User: The target is the bacterial cell division ATP-binding protein FtsE: MIRLADIHKVYPARRGSPAHPALKGISLEVGKGEIFGIIGRSGAGKSTLLRCINLLETPSSGTVTVDGTDVTALARRDLPLFRRRLGMVFQHFNLLSSRTVYDNVALPLELAGAGKAEIARAIDPLLPLVGLEDKRDRYPAELSGGQKQRVGIARALASSPSVVLCDEVTSALDPETTRQILALLRDINARLGLTMVVITHEMKVVKALCDRVAVMDQGAIVEEGPVSSLFAAPRHETTRSLLADEFIDLPIREAVHA

The starting nanobody is: ELQLVESGGGLVQAGGSLTVSCAASGSISDLFKMGWSRQAPGKERELVAEINFIGLIWYADTVKGRFTISRDNAKNTLYLQMNSLKPEDTAMYYCAAEPDGDPLRRGYDYWGQGTQVTVSG

Computed backbone of the complex, before any changes:
């Protein structure tokens, strides 16, 4: 489904700041129907990598292939056609406060030139899928954070995407709401066979949702593989550190060693 | 290119059931959407069921709860199972497909020749 081959991204020097190599030769593959995790600490390059995948950033070198097409070789006029086949779910929802649930979910189809009848047919099954059938005419201010994220998920599905990109989608949510959103995403993947790429800094999200994972550190992939293998036998120091931070079972008084 | 051939129409009594099929000449798994439309004599064509690329399904209110659209990607076949049939369901039933969802050319591009469904009583 998605293949990255030797992706580099260097942001040019700016006033008083040197050039910044954000991605340093990233190669990975995401299979069709797979939930693929990308995990790392802040500053590891996850957001830059996501922008290269969703075609908002042009890599400095390397190739991006989506569904068999080398999108790095596409003419600029053809890029919008591929972008509409990529759904995005954001940490902070990005909902338009002046529009209803229905209108927020409809927006990608409106921008793609769909008529009202086509939009209605696309949205009718989406609202029940994400558990918002009775919230259709509500505004974002009337919604919980979990309900706002469900709107974001429905909006991401509105254009029948090939891949959904989830950017820290549970980081602003409480633990119970996080479990509900992760369960929803798993259910959508299981029911529809939908390919997902999940950006997170939390290993518990990877464990709960992902099939395979890549661990990023300072613009590079330092470890990747099946989630079960990575949890059973982490090889890289960064991976062990991320696991230790979330699954530490230490007495409070003995957290520090000499 | 893509060819669609419907079959399974016929005469059925009110309250009865019928399944119509649409065989495609190529793969249907990558099509943007497929659907069933019907046209009764003297009336406009009406879309009654639609299934999109990710498998989400829409039904017209006139058939919701009675009709079931499904597809078999291995056989490249789209189905419409029609239960609790009424005389108002009498129509020519057409299979349709939109291959790529191009915003410059939205709409069903490929159509079958249709299969007649007649509901008596």
């Amino acid at each position: 489904m998605i293949r990255l081959a030797d992706i580099h991204k260097v942001y040019p020097a700016r006033r008083g700041s040197p050039a910044h190599p954000a991605l340093k030769g990233i190669s990975l593959e995401v299979g069709k129907g797979e939930i693929f995790g990308i995990i790392g600490r802040s500053g590891a390059g996850k957001s830059t990598l996501l922008r290269c995948i969703n075609l908002l950033e042009t890599p400095s070198s390397g190739t991006v292939t989506v569904d068999g097409t080398d999108v790095t070789a596409l003419a600029r006029r053809d890029l919008p056609l591929f972008r509409r086949r990529l759904g995005m779910v954001f940490q902070h929802f990005n909902l338009l406060s002046s529009r209803t649930v229905y209108d927020n979910v409809a927006l990608p189809l409106e921008l793609a030139g769909a008529g009202k009848a086509e939009i209605a047919r696309a949205i009718d099954p989406l609202l029940p899928l994400v558990g918002l059938e009775d919230k259709r005419d509500r505004y974002p201010a009337e919604l919980s954070g979990g309900q706002k994220q469900r709107v974001g998920i429905a909006r991401a599905l509105a254009s029948s995407p090939s891949v959904v990109l989830c950017d820290e989608v549970t980081s602003a949510l409480d633990p119970e709401t996080t479990r509900q959103i992760l369960a929803l995403l798993r259910d959508i993947n299981a029911r529809l066979g939908l390919t997902m790429v999940v950006i997170t800094h939390e290993m518990k999200v990877v464990k709960a949702l992902c099939d395979r994972v890549a661990v990023m550190d300072q613009g590079a992939i330092v470890e990747e593989g099946p989630v079960s293998s990575l949890f059973a036998a982490p090889r890289h120091e960064t991976t062990r550190s991320l696991l230790a931070d979330e699954f530490i079972d230490l007495p409070i008084r003995e957290a520090v060693h000499a | 290119e893509l060819q669609l051939v419907e079959s399974g129409g016929g005469l059925v009594q009110a309250g009865g059931s019928l399944t119509v099929s649409c065989a495609a000449s190529g793969s249907i798994s990558d099509l943007f959407k497929m659907g069933w439309s019907r046209q009764a004599p003297g009336k406009e064509r009406e879309l009654v069921a639609e299934i999109n690329f990710i498998g989400l399904i829409w039904y017209a209110d006139t058939v919701k709860g009675r009709f079931t659209i499904s597809r078999d990607n291995a056989k490249n076949t789209l189905y419409l199972q029609m239960n609790s049939l009424k005389p108002e369901d009498t129509a020519m039933y057409y299979c349709a497909a939109e291959p790529d969802g191009d915003p410059l050319r939205r709409g069903y591009d490929y159509w079958g020749q249709g299969t007649q469904v007649t509901v008596s009583g």

Model: All structures and binding effects here come from computed models of the complex, not from measurements.

User: What do Leu31Phe and Asp100Glu do to the nanobody?

Model: They are expected to help, and this mutant becomes the parent. Position 31 in CDR1 has no steady target contact with either side chain. In CDR3, Asp100 grazes target Arg84 and Arg85, while the longer glutamate grazes Leu81 and Arg84. Binder Asn52 also gains packing against target Ser160. These small shifts don't reveal which substitution matters.

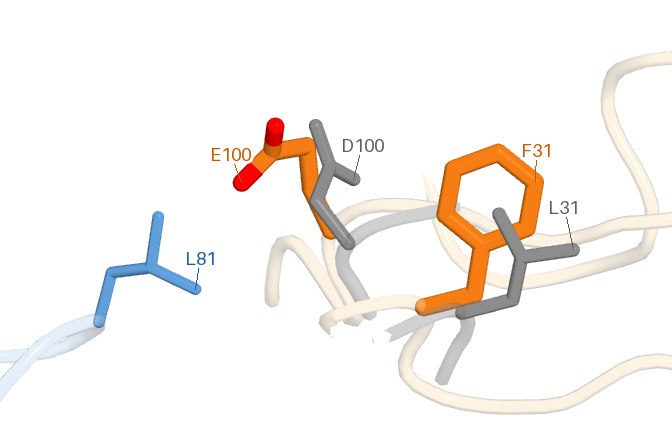
Asp100Glu and Leu31Phe, with old side chains in gray, new ones in orange and target Leu81 in blue. Only one of the repeated predictions is pictured each time, with dashes for its possible hydrogen bonds; the discussion ignores those that don't recur across predictions.

User: What about reverting with Glu100Asp and adding Asp102Leu?

Model: Predicted affinity is lower, so the parent stays. Leu102 in CDR3 rests against target Leu81, which the aspartate only brushed, while the shortened residue 100 trades light contact with target Leu81 and Arg84 for Arg85. Losing the glutamate may outweigh the new hydrophobic contact, but neither change is tested alone.

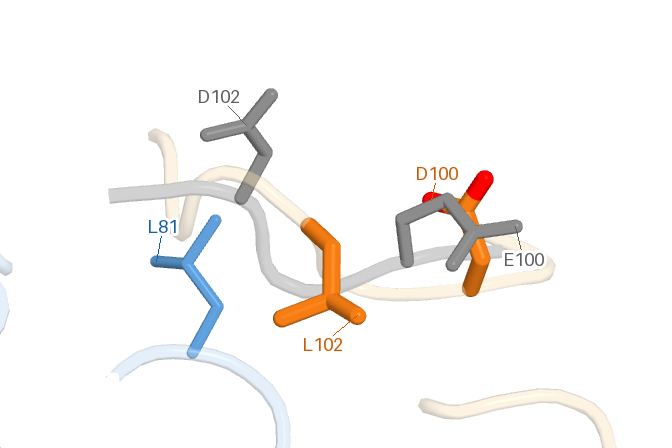
Glu100Asp and Asp102Leu, shown with target Leu81.

User: How does Trp58Tyr with Glu100Tyr fare?

Model: It is predicted to be strongly deleterious and is dropped. In the parent, Trp58 of CDR2 lies against target Arg121 and Asp124, while Glu100 makes only glancing contacts. The mutant has no reliable pose, so its contacts are unknown. A smaller ring may cover that stretch of target helix less well.

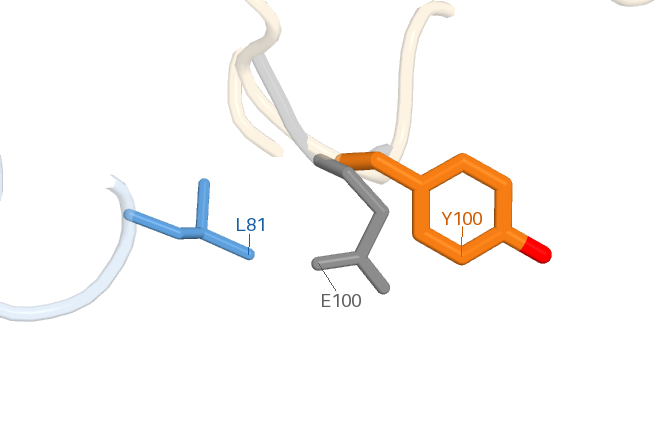
Glu100Tyr overlaid on the parent's pose, with target Leu81.

User: And Phe31Ala with Lys33Leu, both in CDR1?

Model: These are expected to hurt badly, and the parent is kept. Phe31 has no stable partner, but Lys33 forms a salt bridge with target Glu118, despite lying near the positive Arg121. Leucine cannot make that bridge, a plausible cost, although the mutant cannot be placed confidently enough to confirm it.

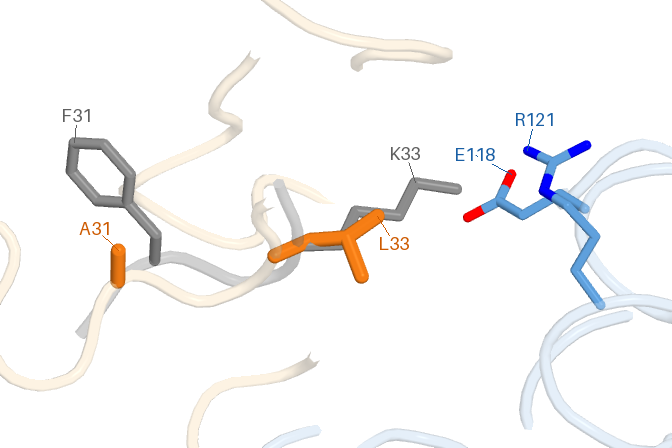
Lys33Leu and Phe31Ala, with target Glu118 and Arg121.

User: What happens with Trp58Met and Gly101Ala?

Model: Predicted affinity is much lower, so neither is retained. No dependable binding arrangement emerges. Flexible methionine lacks the broad face that Trp58 presents to target Arg121 and Asp124. Binder Gly101 skims target Leu81 and Arg84, and adding a methyl group could also restrict the CDR3 backbone.

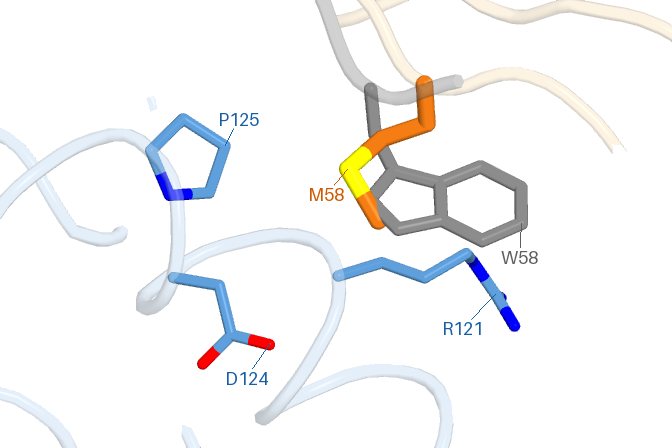
Trp58Met, with target Arg121, Asp124 and Pro125.

User: How about Asn52His and Gly55Leu in CDR2?

Model: The pair is predicted to be highly deleterious and is set aside. The parent's Asn52 hydrogen-bonds to target Ser160 and packs against it, whereas Gly55 has no lasting contact. Histidine may fit that polar spot poorly, or leucine may strain the loop. The mutant's placement is too uncertain to tell.

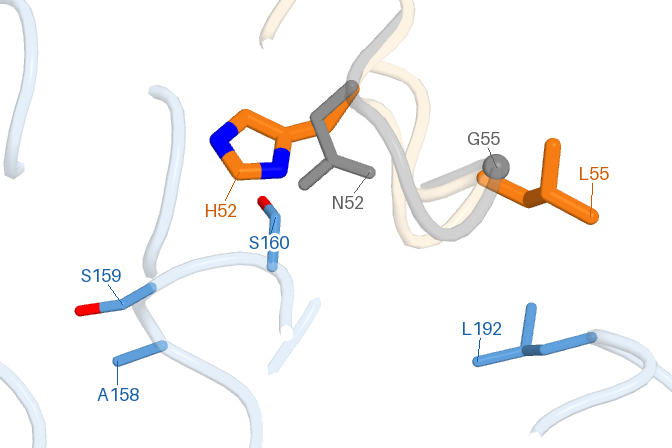
Asn52His and Gly55Leu overlaid on the parent's pose, with target Ala158, Ser159, Ser160 and Leu192.

User: What do Phe53Tyr and Ile54Phe do?

Model: They are expected to hurt considerably, leaving the parent unchanged. In CDR2, Phe53 covers target Ser160, Pro161 and Ser162, and Ile54 nestles among target Leu157, Ser160, Pro161 and Leu194. Both substitutions add bulk, so crowding is a reasonable guess, but there is no trustworthy pose to check.

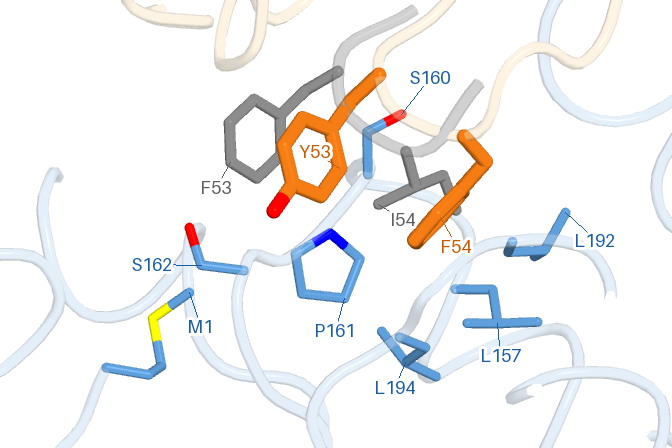
Ile54Phe and Phe53Tyr, with target residues including Leu157, Ser160, Pro161 and Leu194.

User: And if Phe53Tyr is paired with Arg106Asn?

Model: Predicted affinity is again far lower, and the mutant, whose pose is unresolved, is discarded. Arg106 in CDR3 lies against target Gly113 and Ala114 and forms a salt bridge with Glu118. Asparagine has neither its reach nor its charge. Tyr53 is shared with the previous mutant, however, and may contribute to both losses.

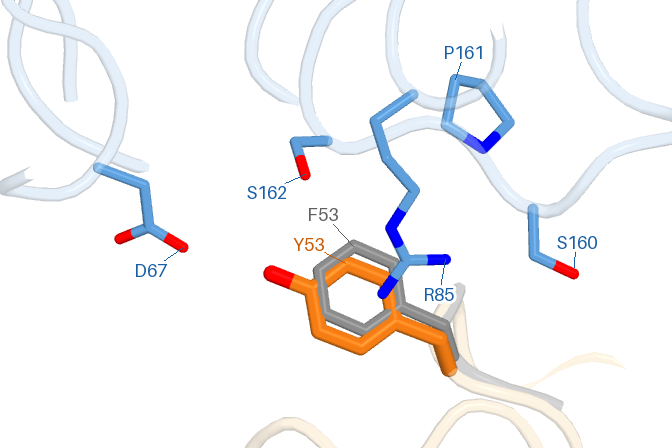
Phe53Tyr, with target Asp67, Arg85, Ser160, Pro161 and Ser162.

User: What about Asn52Thr with Trp58Glu?

Model: This is expected to hurt severely, so the parent stands. With no credible pose, only the old contacts offer clues. Threonine may miss the hydrogen bond to target Ser160, and glutamate would replace aromatic packing with a negative charge near target Asp124.

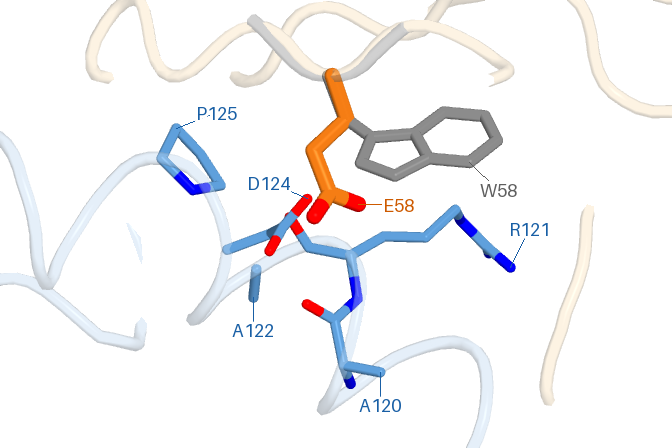
Trp58Glu overlaid on the parent's pose, with target residues including Arg121, Asp124 and Pro125.

User: How do Asn52Ser and Ile57Leu compare with the parent?

Model: They are predicted to be strongly deleterious and are not kept. Both look conservative, yet the models settle on no convincing complex. Binder Ile57 only brushes target Pro125, so the shorter serine failing to reach target Ser160 is a tempting explanation. An effect of leucine on the shape of CDR2 remains possible.

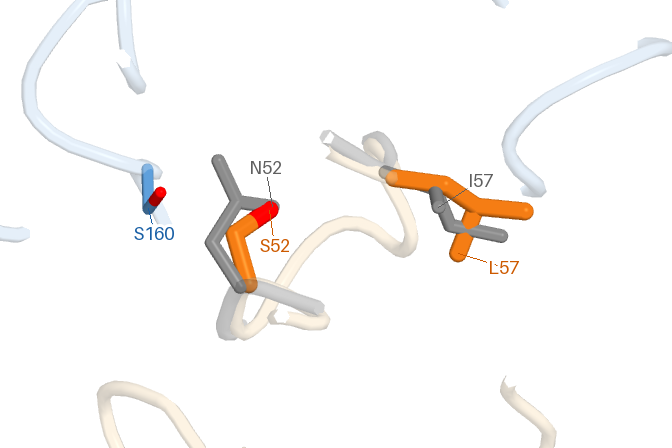
Asn52Ser and Ile57Leu, with target Ser160.

User: What comes of Phe32Arg with Phe53Ala?

Model: Predicted affinity is much higher, and this is the new parent. Phe32 in CDR1 leaned on target Arg84, while the arginine finds no steady partner. Ala53 just grazes target Ser160, giving up the ring's packing from Ser160 to Ser162. Binder Asn52 loses its packing on Ser160 too, and binder Asp30 no longer sits near the like-charged target Asp67.

Relief of repulsion or crowding might contribute, but the contacts don't readily explain so large a gain, and neither substitution can be credited alone.

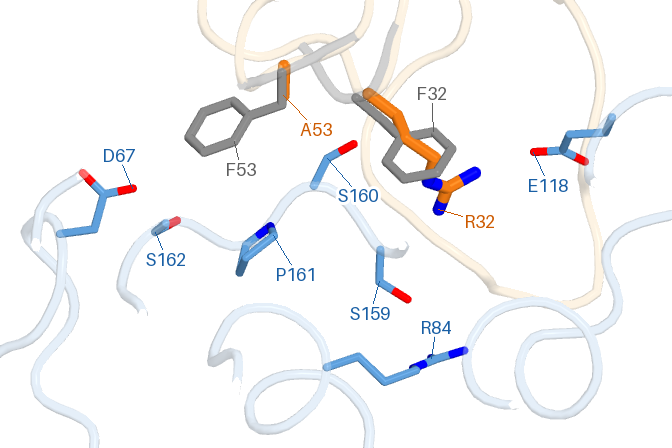
Phe53Ala and Phe32Arg, with target residues including Asp67, Arg84, Glu118 and Ser160.

User: What about Glu50Asp and Trp58Asp?

Model: They are expected to hurt greatly, and neither carries forward. Glu50 in CDR2 both packs against target Arg121 and forms a salt bridge with it, which aspartate may be too short to do. Asp58 would remove the large ring and bring an acid near target Asp124. Both ideas are inferences, since the mutant has no reliable placement.

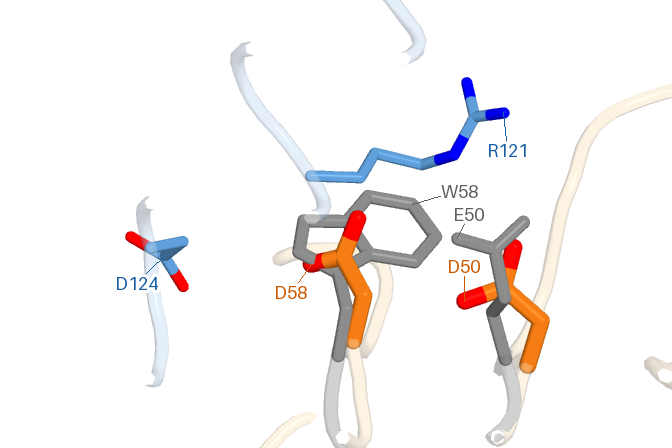
Trp58Asp and Glu50Asp overlaid on the parent's pose, with target Arg121 and Asp124.

User: And Lys33Arg together with Trp58Glu?

Model: Predicted affinity is far lower, so the parent remains. The pose is again uncertain. Arginine keeps the charge that Lys33 offers target Glu118, though it is bulkier beside target Arg121. Each mutant so far lacking Trp58 fares badly, which suggests that its packing matters, although a second substitution is always present.

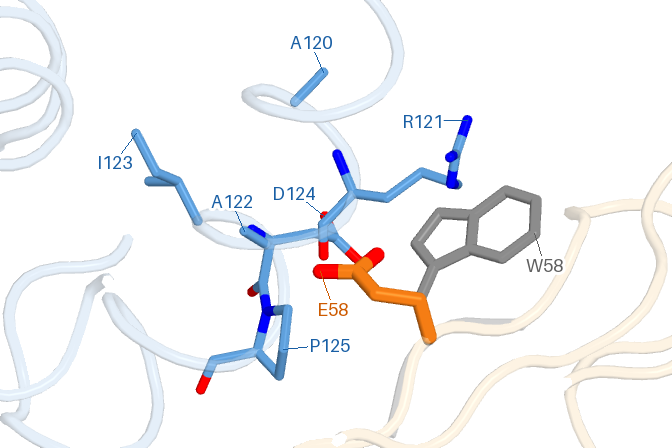
Trp58Glu overlaid on the parent's pose, with target residues Ala120 through Pro125.

User: What do Asp102Leu and Arg105Gly do in CDR3?

Model: They are predicted to be beneficial, and the mutant becomes the parent. Neither old residue had a steady target contact. Now Leu102 makes a backbone hydrogen bond to target Arg84, and Gly105 lightly touches target Gly113, Ala114, Gly115 and Glu118. Binder Leu104 gains packing on Arg84, binder Arg32 bridges to Glu118, and binder Asn52 regains its packing on target Ser160. In exchange, binder Lys64 loses a salt bridge to target Asp124, and binder Arg106 stops packing on Gly113 and Ala114.

Glycine may let the loop settle differently. Asp102Leu also appeared in an earlier mutant with lower predicted affinity, so leucine there does not guarantee a gain.

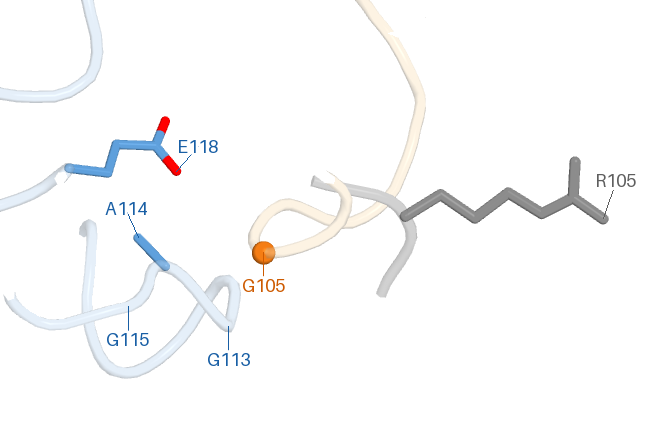
Arg105Gly, with the old binder overlaid on the new pose beside target Gly113, Ala114, Gly115 and Glu118.

User: How does Ala53Val with Leu104Trp fare?

Model: It is expected to hurt and is not adopted. Valine, like alanine, only grazes target Ser160. Leu104 packs against target Arg84, Ala112 and Ala114, with a hydrogen bond between its backbone and that of Ala112. Tryptophan reaches target Leu109 and Ser159 but loses Ala114 and that bond. Binder Leu102 also loses its hydrogen bond to Arg84, and binder Leu56 shifts from target Leu129 to Leu126. The larger ring may displace the CDR3 backbone, though valine could share the blame.

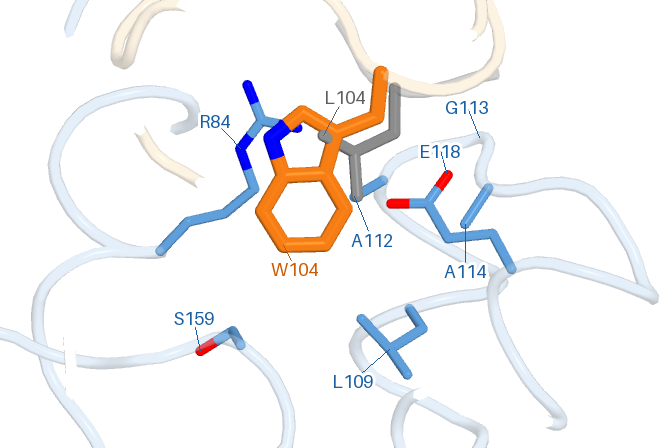
Leu104Trp, with target residues including Arg84, Leu109, Ala112, Ala114 and Ser159.

User: Which design is best overall?

Model: The current parent, whose predicted affinity is far higher than the start's and whose interface is modelled with confidence. It carries Leu31Phe, Phe32Arg, Phe53Ala, Asp100Glu, Asp102Leu and Arg105Gly.

Its sequence is: ELQLVESGGGLVQAGGSLTVSCAASGSISDFRKMGWSRQAPGKERELVAEINAIGLIWYADTVKGRFTISRDNAKNTLYLQMNSLKPEDTAMYYCAAEPEGLPLGRGYDYWGQGTQVTVSG

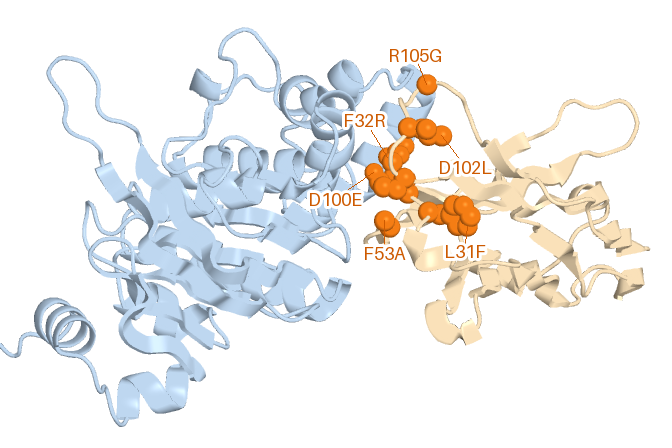
The whole final complex, with the target in pale blue, the binder in pale orange and side chains that differ from the start as orange spheres.

User: What does this target want from a binder?

Model: The predictions favor complementary charges along the target helix bearing Glu118 and Arg121: positive binder residues at 32 and 33 for the former, and glutamate at 50 for the latter. Framework Leu47 also packs against Arg121, and the broad ring of binder Trp58 covers both Arg121 and target Asp124.

Elsewhere in CDR2, they favor asparagine at 52 against target Ser160 and a small residue at 53. Aliphatic side chains meet the mostly hydrophobic patch nearby, with Ile54 on target Leu157 and Pro161, and Leu56 on target Pro125, Leu129 and Leu192. The favored CDR3 has Glu100 against target Arg85, leucine at 104 and glycine at 105, with backbone hydrogen bonds from 102 and 104 to target Arg84 and Ala112.

They disfavor replacing binder Trp58, Asn52 or Lys33, shortening Glu50 or Arg106, and adding bulk at 53, 54 or 104. Because every substitution comes paired with another, each single-position preference remains an inference.